The target was adenylyl-sulfate kinase from Dyadobacter.

Target sequence: MKAHQKGMVVWLLGHSGAGKSTLAQMVARQLETDGYRTLSLDGDVVRAGMNSDLGFSDADRLENIRRVAELCKILLEKDLIVICSFITPMQSHRDLLRQTLGDRYLEIYLECPISICEQRDVKGLYRKARNHEIENFTGIGSGFEVPLHPDLIVPTALWQLEECAGQIYRLAISTQS

Starting binder sequence: SRQQILIYAEVFLSSDGKENKILYAYLAFNGLAEEYLKALKEYDPEEYEEVKKIFEELKKEFEQ

Predicted complex (target, then binder):
């Protein structure tokens, strides 16, 4: 019997097209069905609110992560399970998250080689980048550093989404015993 | 989801002014504040009225 839930941040990171938003929604739904209180924070919304090509430095991108981390701290004080879906391409972003959130931060790497994401081209974004419709497309011309010590690697190129969500869910629940 | 909309309201109503500034800034910076209030009004009009007052106060502070 669970007396109360423990605040945790479940941070999904990876390339565009790796499945972050879909898996975040699936995991949130599974946790809600089991009676956990969750909130979701989605990097696609943040990206739409910022012009990533011009006027925004690496410092601005890091500041946005810092602000999300501070929001996560507030939510952790309410013992919420916070599910985050952000590309988070640089180790400095992840270092900031771990420094800010400590042992309440679970780093989940959605592993999908960019060649496979491009081959699938689910949203047509890679094709548009090759046709000059999108300049400086993230994940082709910009760096992505493979995480050094993720808490879980989920190979979305190899597994069905249900299995991927199940592994993330089980890790999240393991923090609640 | 409906549960998450209601959990945000609980957070706003149980947090202090400093914490609420951060949470509101996140919503407003990402263009979500009005969309969130619209959803909350649909799901729980009583909580909507309470949270709306908090948002109106915070909006004035950011416009200063």
């Amino acid at each position: 019997m669970k007396a109360h839930q423990k605040g945790m941040v479940v941070w999904l990171l990876g390339h565009s097209g790796a499945g972050k938003s879909t898996l975040a929604q699936m995991v949130a739904r599974q946790l809600e069905t089991d009676g956990y209180r969750t909130l979701s924070l989605d990097g696609d919304v943040v990206r739409a609110g910022m012009n990533s090509d011009l006027g925004f430095s690496d410092a601005d991108r890091l500041e946005n992560i810092r602000r999300v981390a501070e929001l996560c701290k507030i939510l952790l004080e309410k013992d919420l399970i916070v599910i985050c879906s952000f590309i988070t391409p640089m180790q400095s972003h992840r270092d900031l998250l771990r420094q800010t959130l400590g042992d309440r931060y679970l780093e989940i790497y959605l592993e999908c080689p960019i060649s496979i994401c491009e081959q699938r081209d689910v949203k047509g974004l890679y094709r548009k980048a090759r046709n000059h419709e999108i300049e400086n497309f993230t994940g082709i011309g910009s760096g992505f550093e493979v995480p050094l010590h993720p808490d879980l690697i989920v190979p979305t190129a190899l597994w069905q989404l249900e299995e991927c969500a199940g592994q993330i869910y089980r890790l999240a629940i393991s923090t609640q015993s | 989801s409906r549960q998450q909309i209601l959990i945000y309201a609980e957070v706003f109503l149980s947090s202090d002014g400093k914490e609420n500034k951060i949470l509101y800034a996140y919503l407003a910076f990402n263009g979500l504040a009005e969309e969130y209030l619209k959803a909350l009004k649909e799901y729980d009009p009583e909580e909507y009225e309470e949270v709306k007052k908090i948002f109106e106060e915070l909006k004035k502070e950011f416009e200063q």

All structures and binding outcomes here were predicted by computation, and none was measured.

The first trial, S1A/Q4Y/E10A/S14I, greatly reduced predicted binding, and the binder could no longer be placed reliably. In the starting design, the binder's Ser1 had hydrogen-bonded to target Glu32, Gln4 to Thr38 and Ser40, and Ser14 to Lys78, while Glu10 formed a salt bridge with Arg37. Losing so many polar side chains probably cost the binder its anchoring, though no single swap could be blamed.

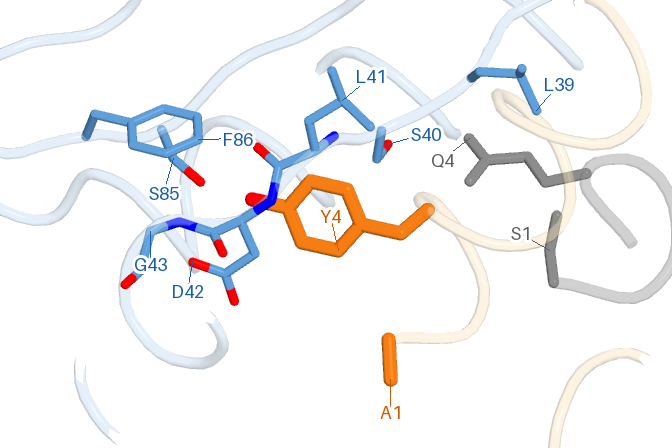
Q4Y and S1A laid onto the earlier pose near target Leu39, Ser40 and Leu41, with old side chains gray, new ones orange and target residues blue. In every panel, a dashed line is a polar contact in that particular model; the text goes by what most predictions agree on, which may be fewer bonds.

With Y8F/L23F/Y26M/F29W, predicted binding fell sharply and the binder's position became uncertain. Its original residues had covered hydrophobic target side chains: Tyr8 lay on Leu39, Leu23 on Leu71, Tyr26 on Leu41 and Leu71, and Phe29 on Met50. The replacements were hydrophobic too, which suggested that shape mattered as well.

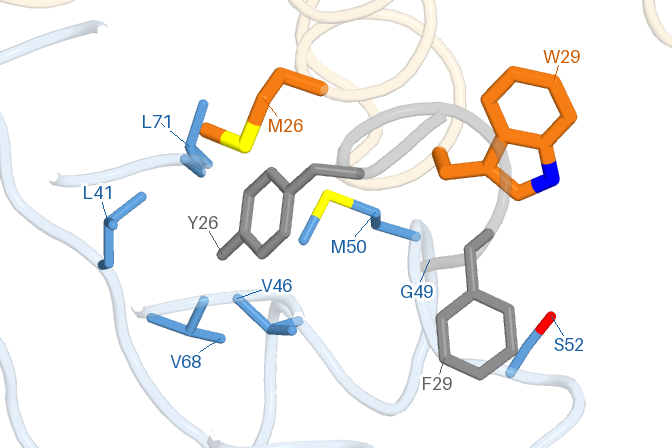
Y26M and F29W near target Leu41, Val46, Met50 and Leu71.

The predicted effect of V11I/Y26L was strongly negative, with no dependable binding arrangement. Binder Val11 had rested against target Leu75 and Lys78. Isoleucine may have crowded that spot, or leucine may have covered Leu41 and Leu71 less well than the ring of Tyr26.

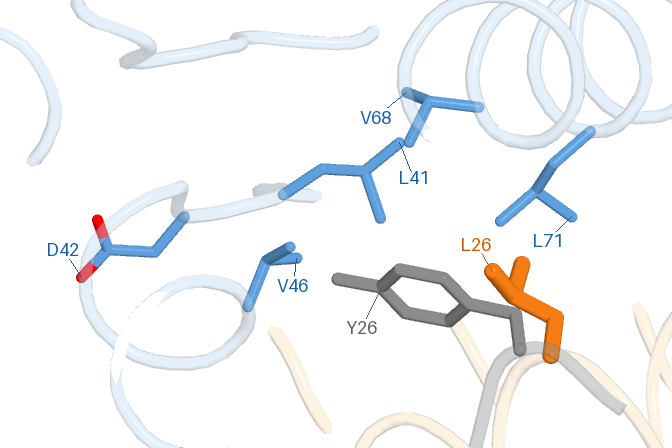
Y26L laid onto the earlier pose near target Leu41, Asp42 and Leu71.

I7W/I22M left predicted binding much reduced and the complex poorly defined. Binder Ile7 had nestled among target Arg37, Leu39 and Leu80, and Ile22 against Leu71 and Ile74. Tryptophan was perhaps too bulky for the first site, or flexible methionine a poorer fit for the second.

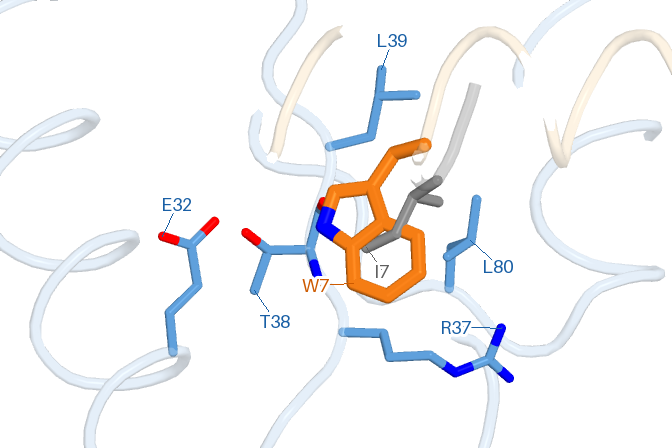
I7W near target Arg37, Leu39 and Leu80.

For E10M/L23M, the predicted effect was heavily negative, and no trustworthy placement emerged. Methionine could not replace the salt bridge from binder Glu10 to target Arg37, whereas it preserved the hydrophobic character of Leu23, which had met Leu71. The lost charge was a plausible cause, but was not tested alone.

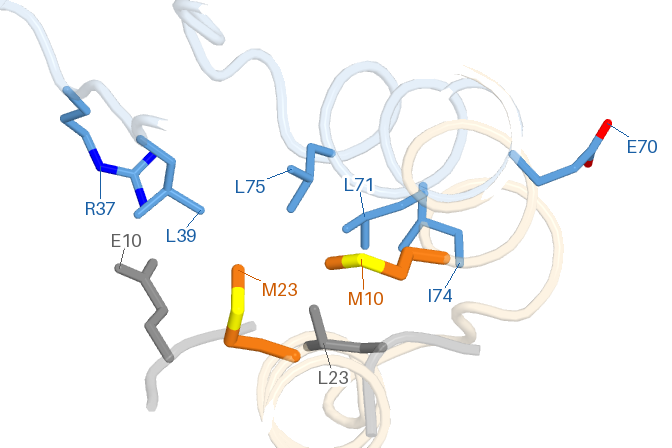
L23M and E10M laid onto the earlier pose near target Arg37, Leu71 and Ile74.

Predicted binding dropped steeply with Y8L/V11A/S14Q/F29W, which gave no reliable docking. The swaps shrank the binder side chains facing target Leu39 and Leu75, enlarged the one facing Met50, and lengthened the one hydrogen-bonded to Lys78. Their separate effects could not be untangled.

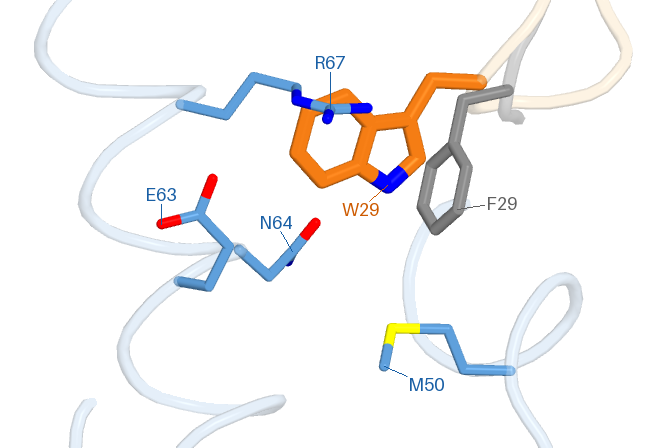
F29W laid onto the earlier pose near target Met50, Asn64 and Arg67.

Q3N/Y8F improved predicted binding and replaced the starting design as the current lead. Binder Gln3 had leaned on target Glu32 and hydrogen-bonded to the backbone of Tyr36, but the shorter Asn3 only grazed Glu32. Phe8 kept the packing on Leu39, so the tyrosine hydroxyl seemed dispensable. The contacts did not explain the gain.

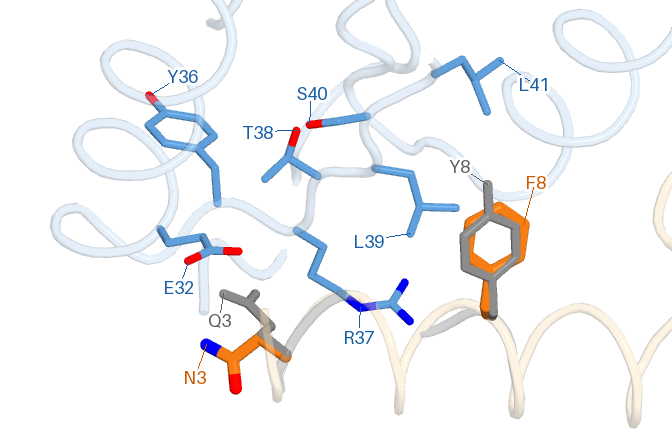
Y8F and Q3N near target Glu32, Tyr36 and Leu39.

On its own, I7D had a large negative predicted effect, leaving the binding mode unresolved. Isoleucine had supplied nonpolar surface against target Leu39, Leu80 and Arg37. Although aspartate might seem a good partner for an arginine, burying its charge beside the leucines was probably costly. Together with the tryptophan variant, this pointed to a medium-sized hydrophobic site.

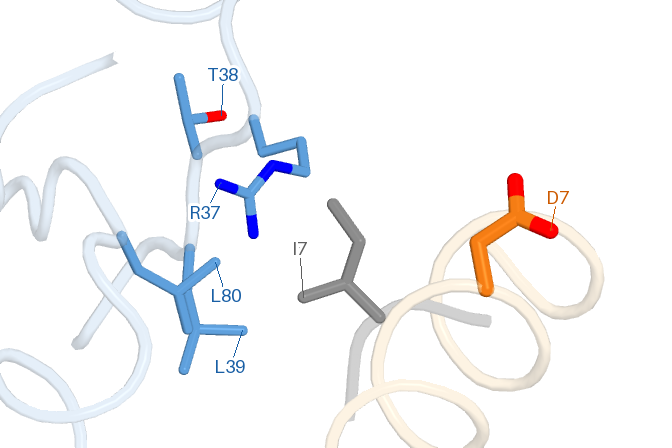
I7D near target Arg37, Leu39 and Leu80.

Predicted binding improved with F29N, and this swap was carried forward. In the current lead, binder Phe29 had made only glancing contact with target Met50 and Arg67, and Asn29 merely brushed Arg67. No new bond accounted for the gain, although a small polar residue may have suited this edge better than a poorly buried ring.

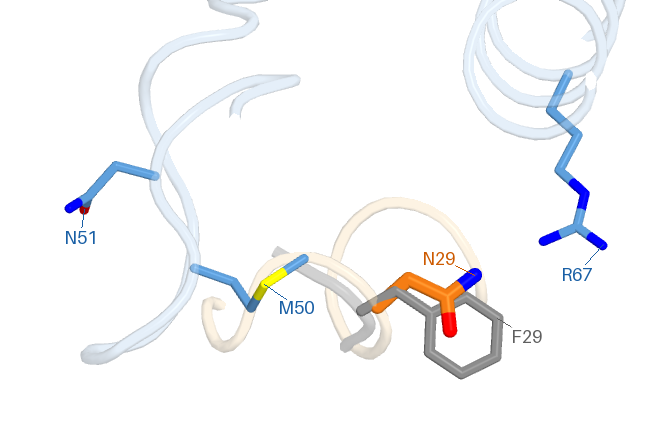
F29N near target Met50, Asn51 and Arg67.

V11A/D16T/N20Q/L23M had a positive predicted effect, and all four swaps joined the current lead. Binder Ala11 lightly touched target Leu75, Lys78 and Leu80, giving up valine's firmer packing, while Met23 took over leucine's contact with Leu71. Positions 16 and 20 had no lasting target contact before or after. The source of the gain was unclear, but V11A and L23M, both present in earlier losing variants, were evidently acceptable in this setting.

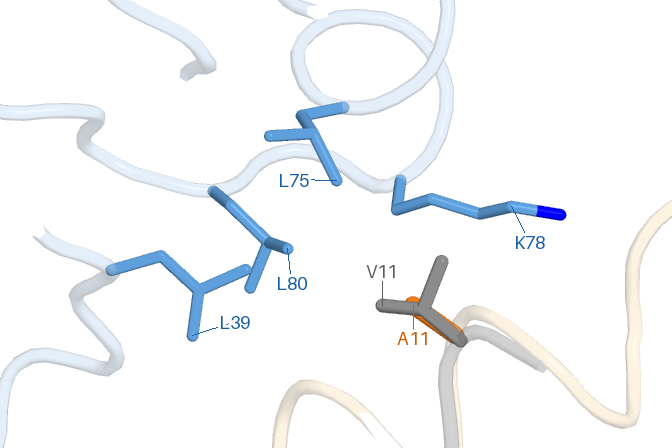
V11A near target Leu75, Lys78 and Leu80.

The single swap S15D sharply reduced predicted binding. Binder Ser15 had by then only skimmed target Ile74 and Lys78, whereas Asp15 formed a salt bridge with Lys78. Binder Ala11 also settled against that lysine, and Glu19 lost its like-charge approach to target Glu77. Against these apparent benefits, the backbone of binder Ser14 lost its hydrogen bond to Lys78. The new charge may have drawn the lysine out of a better arrangement, showing that an added salt bridge need not help.

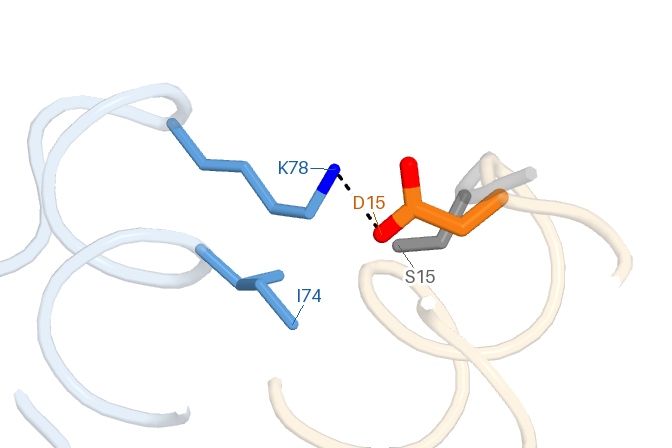
S15D near target Ile74 and Lys78.

E19K/Y26I/N30A/G31E was strongly negative for predicted binding, and the partners found no convincing fit. Binder Glu19 had lain on target Ile74 near Glu77, so lysine looked electrostatically attractive. However, isoleucine could reproduce neither the ring of Tyr26 over Leu41 and Leu71 nor its hydrogen bond, in the current lead, to the Asp42 backbone. That seemed a likelier cause than changing binder Asn30 and Gly31, which had only grazed Val45 and Arg47.

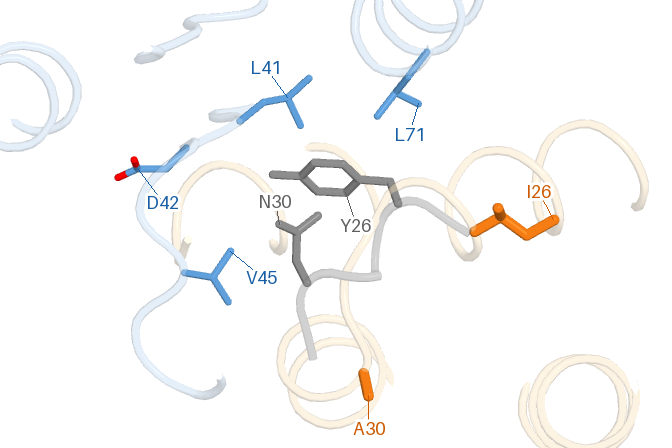
Y26I and N30A laid onto the earlier pose near target Leu41, Asp42, Val45 and Leu71.

After F8V/S14P/N29E/E35D, predicted binding was far lower and the binder's location was in doubt. Valine offered target Leu39 less surface than Phe8 had. Proline removed the Ser14 hydroxyl that bonded to Lys78 and may have distorted the first helix. Binder Asn29 and Glu35 had been marginal contacts for Arg67 and Arg47, and making or keeping them acidic did not rescue the variant.

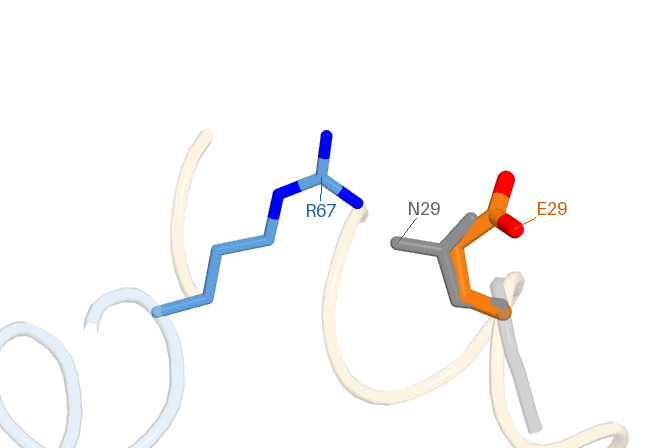
N29E laid onto the earlier pose near target Arg67.

E34D/E35G left predicted binding essentially unchanged, and the current lead stayed. Binder position 34 made no persistent target contact with either residue, and Gly35 gave up only a faint touch on target Arg47. This part of the third helix apparently contributed little.

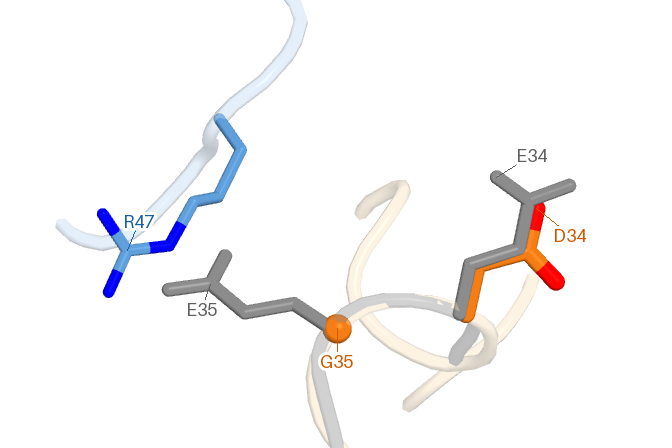
E35G and E34D near target Arg47.

A large reduction in predicted binding followed F8P/A11G/G31W/E34D, with no credible bound position. The swaps removed the binder's ring on target Leu39 and its small side chain near Leu75, and added bulk near Arg47. Proline and glycine both tend to destabilize helices, so the first helix may have suffered. E34D, tolerated in the previous trial, was the least likely cause.

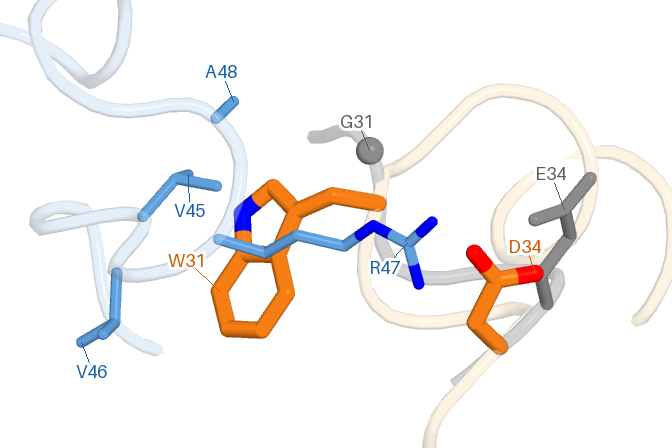
G31W and E34D laid onto the earlier pose near target Val45, Val46 and Arg47.

With G17P/Q20R/N29L/E50K, predicted binding stayed about level, and the swaps were not kept. Binder Leu29 pressed against target Arg67, which asparagine had only brushed, and its backbone hydrogen-bonded to Arg47. Binder positions 17, 20 and 50 remained without stable target contacts. Either the added contacts were worth little or the other swaps offset them.

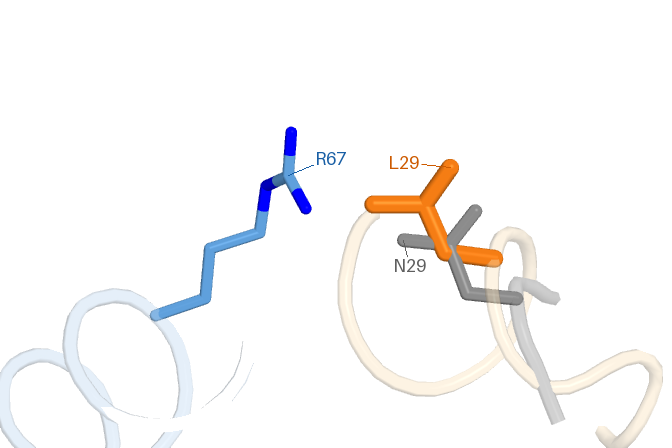
N29L near target Arg67.

The best design overall carried Q3N/Y8F/V11A/D16T/N20Q/L23M/F29N. Its predicted binding was greatly improved over the start, and its interface was modelled with confidence.

Final binder sequence: SRNQILIFAEAFLSSTGKEQKIMYAYLANNGLAEEYLKALKEYDPEEYEEVKKIFEELKKEFEQ

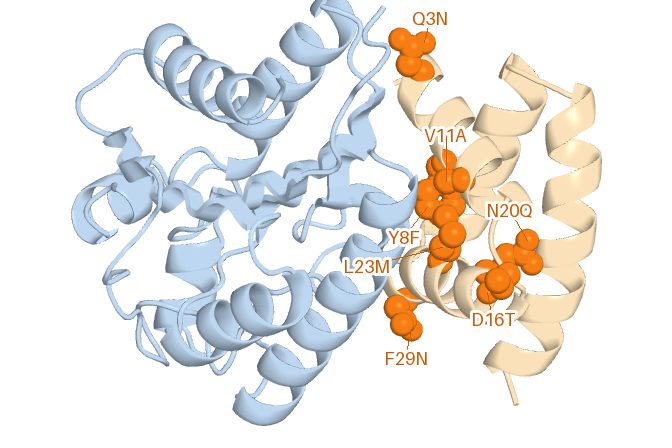
The whole final complex, with the target pale blue, the binder pale orange and side chains that differ from the start as orange spheres.

For this target, the predictions favored a hydrophobic center on the binder's first two helices. That meant a medium-sized aliphatic Ile7 against target Arg37, Leu39 and Leu80, an aromatic Phe8 on Leu39, and nonpolar Ile22 and Met23 on Leu71, with Ile22 also meeting Ile74. Binder Tyr26 combined a ring over Leu41 and Leu71 with a hydrogen bond to the Asp42 backbone. Around this center, the favored design kept neutral polar side chains: Ser1 for target Glu32, Gln4 for Thr38 and Ser40, and Ser14 for Lys78. It also had a small Ala11 and a polar Asn29, and retained Glu10 and Glu19, the latter resting on target Ile74.

The predictions argued most directly against aspartate at binder positions 7 and 15. Variants that replaced Glu10, Ser14 or Tyr26, put tryptophan at 7 or 29, or placed proline or glycine in the first helix also fared badly, though always alongside other swaps. Preserving the central packing and its bordering hydrogen bonds appeared to matter more than adding contacts at the edges.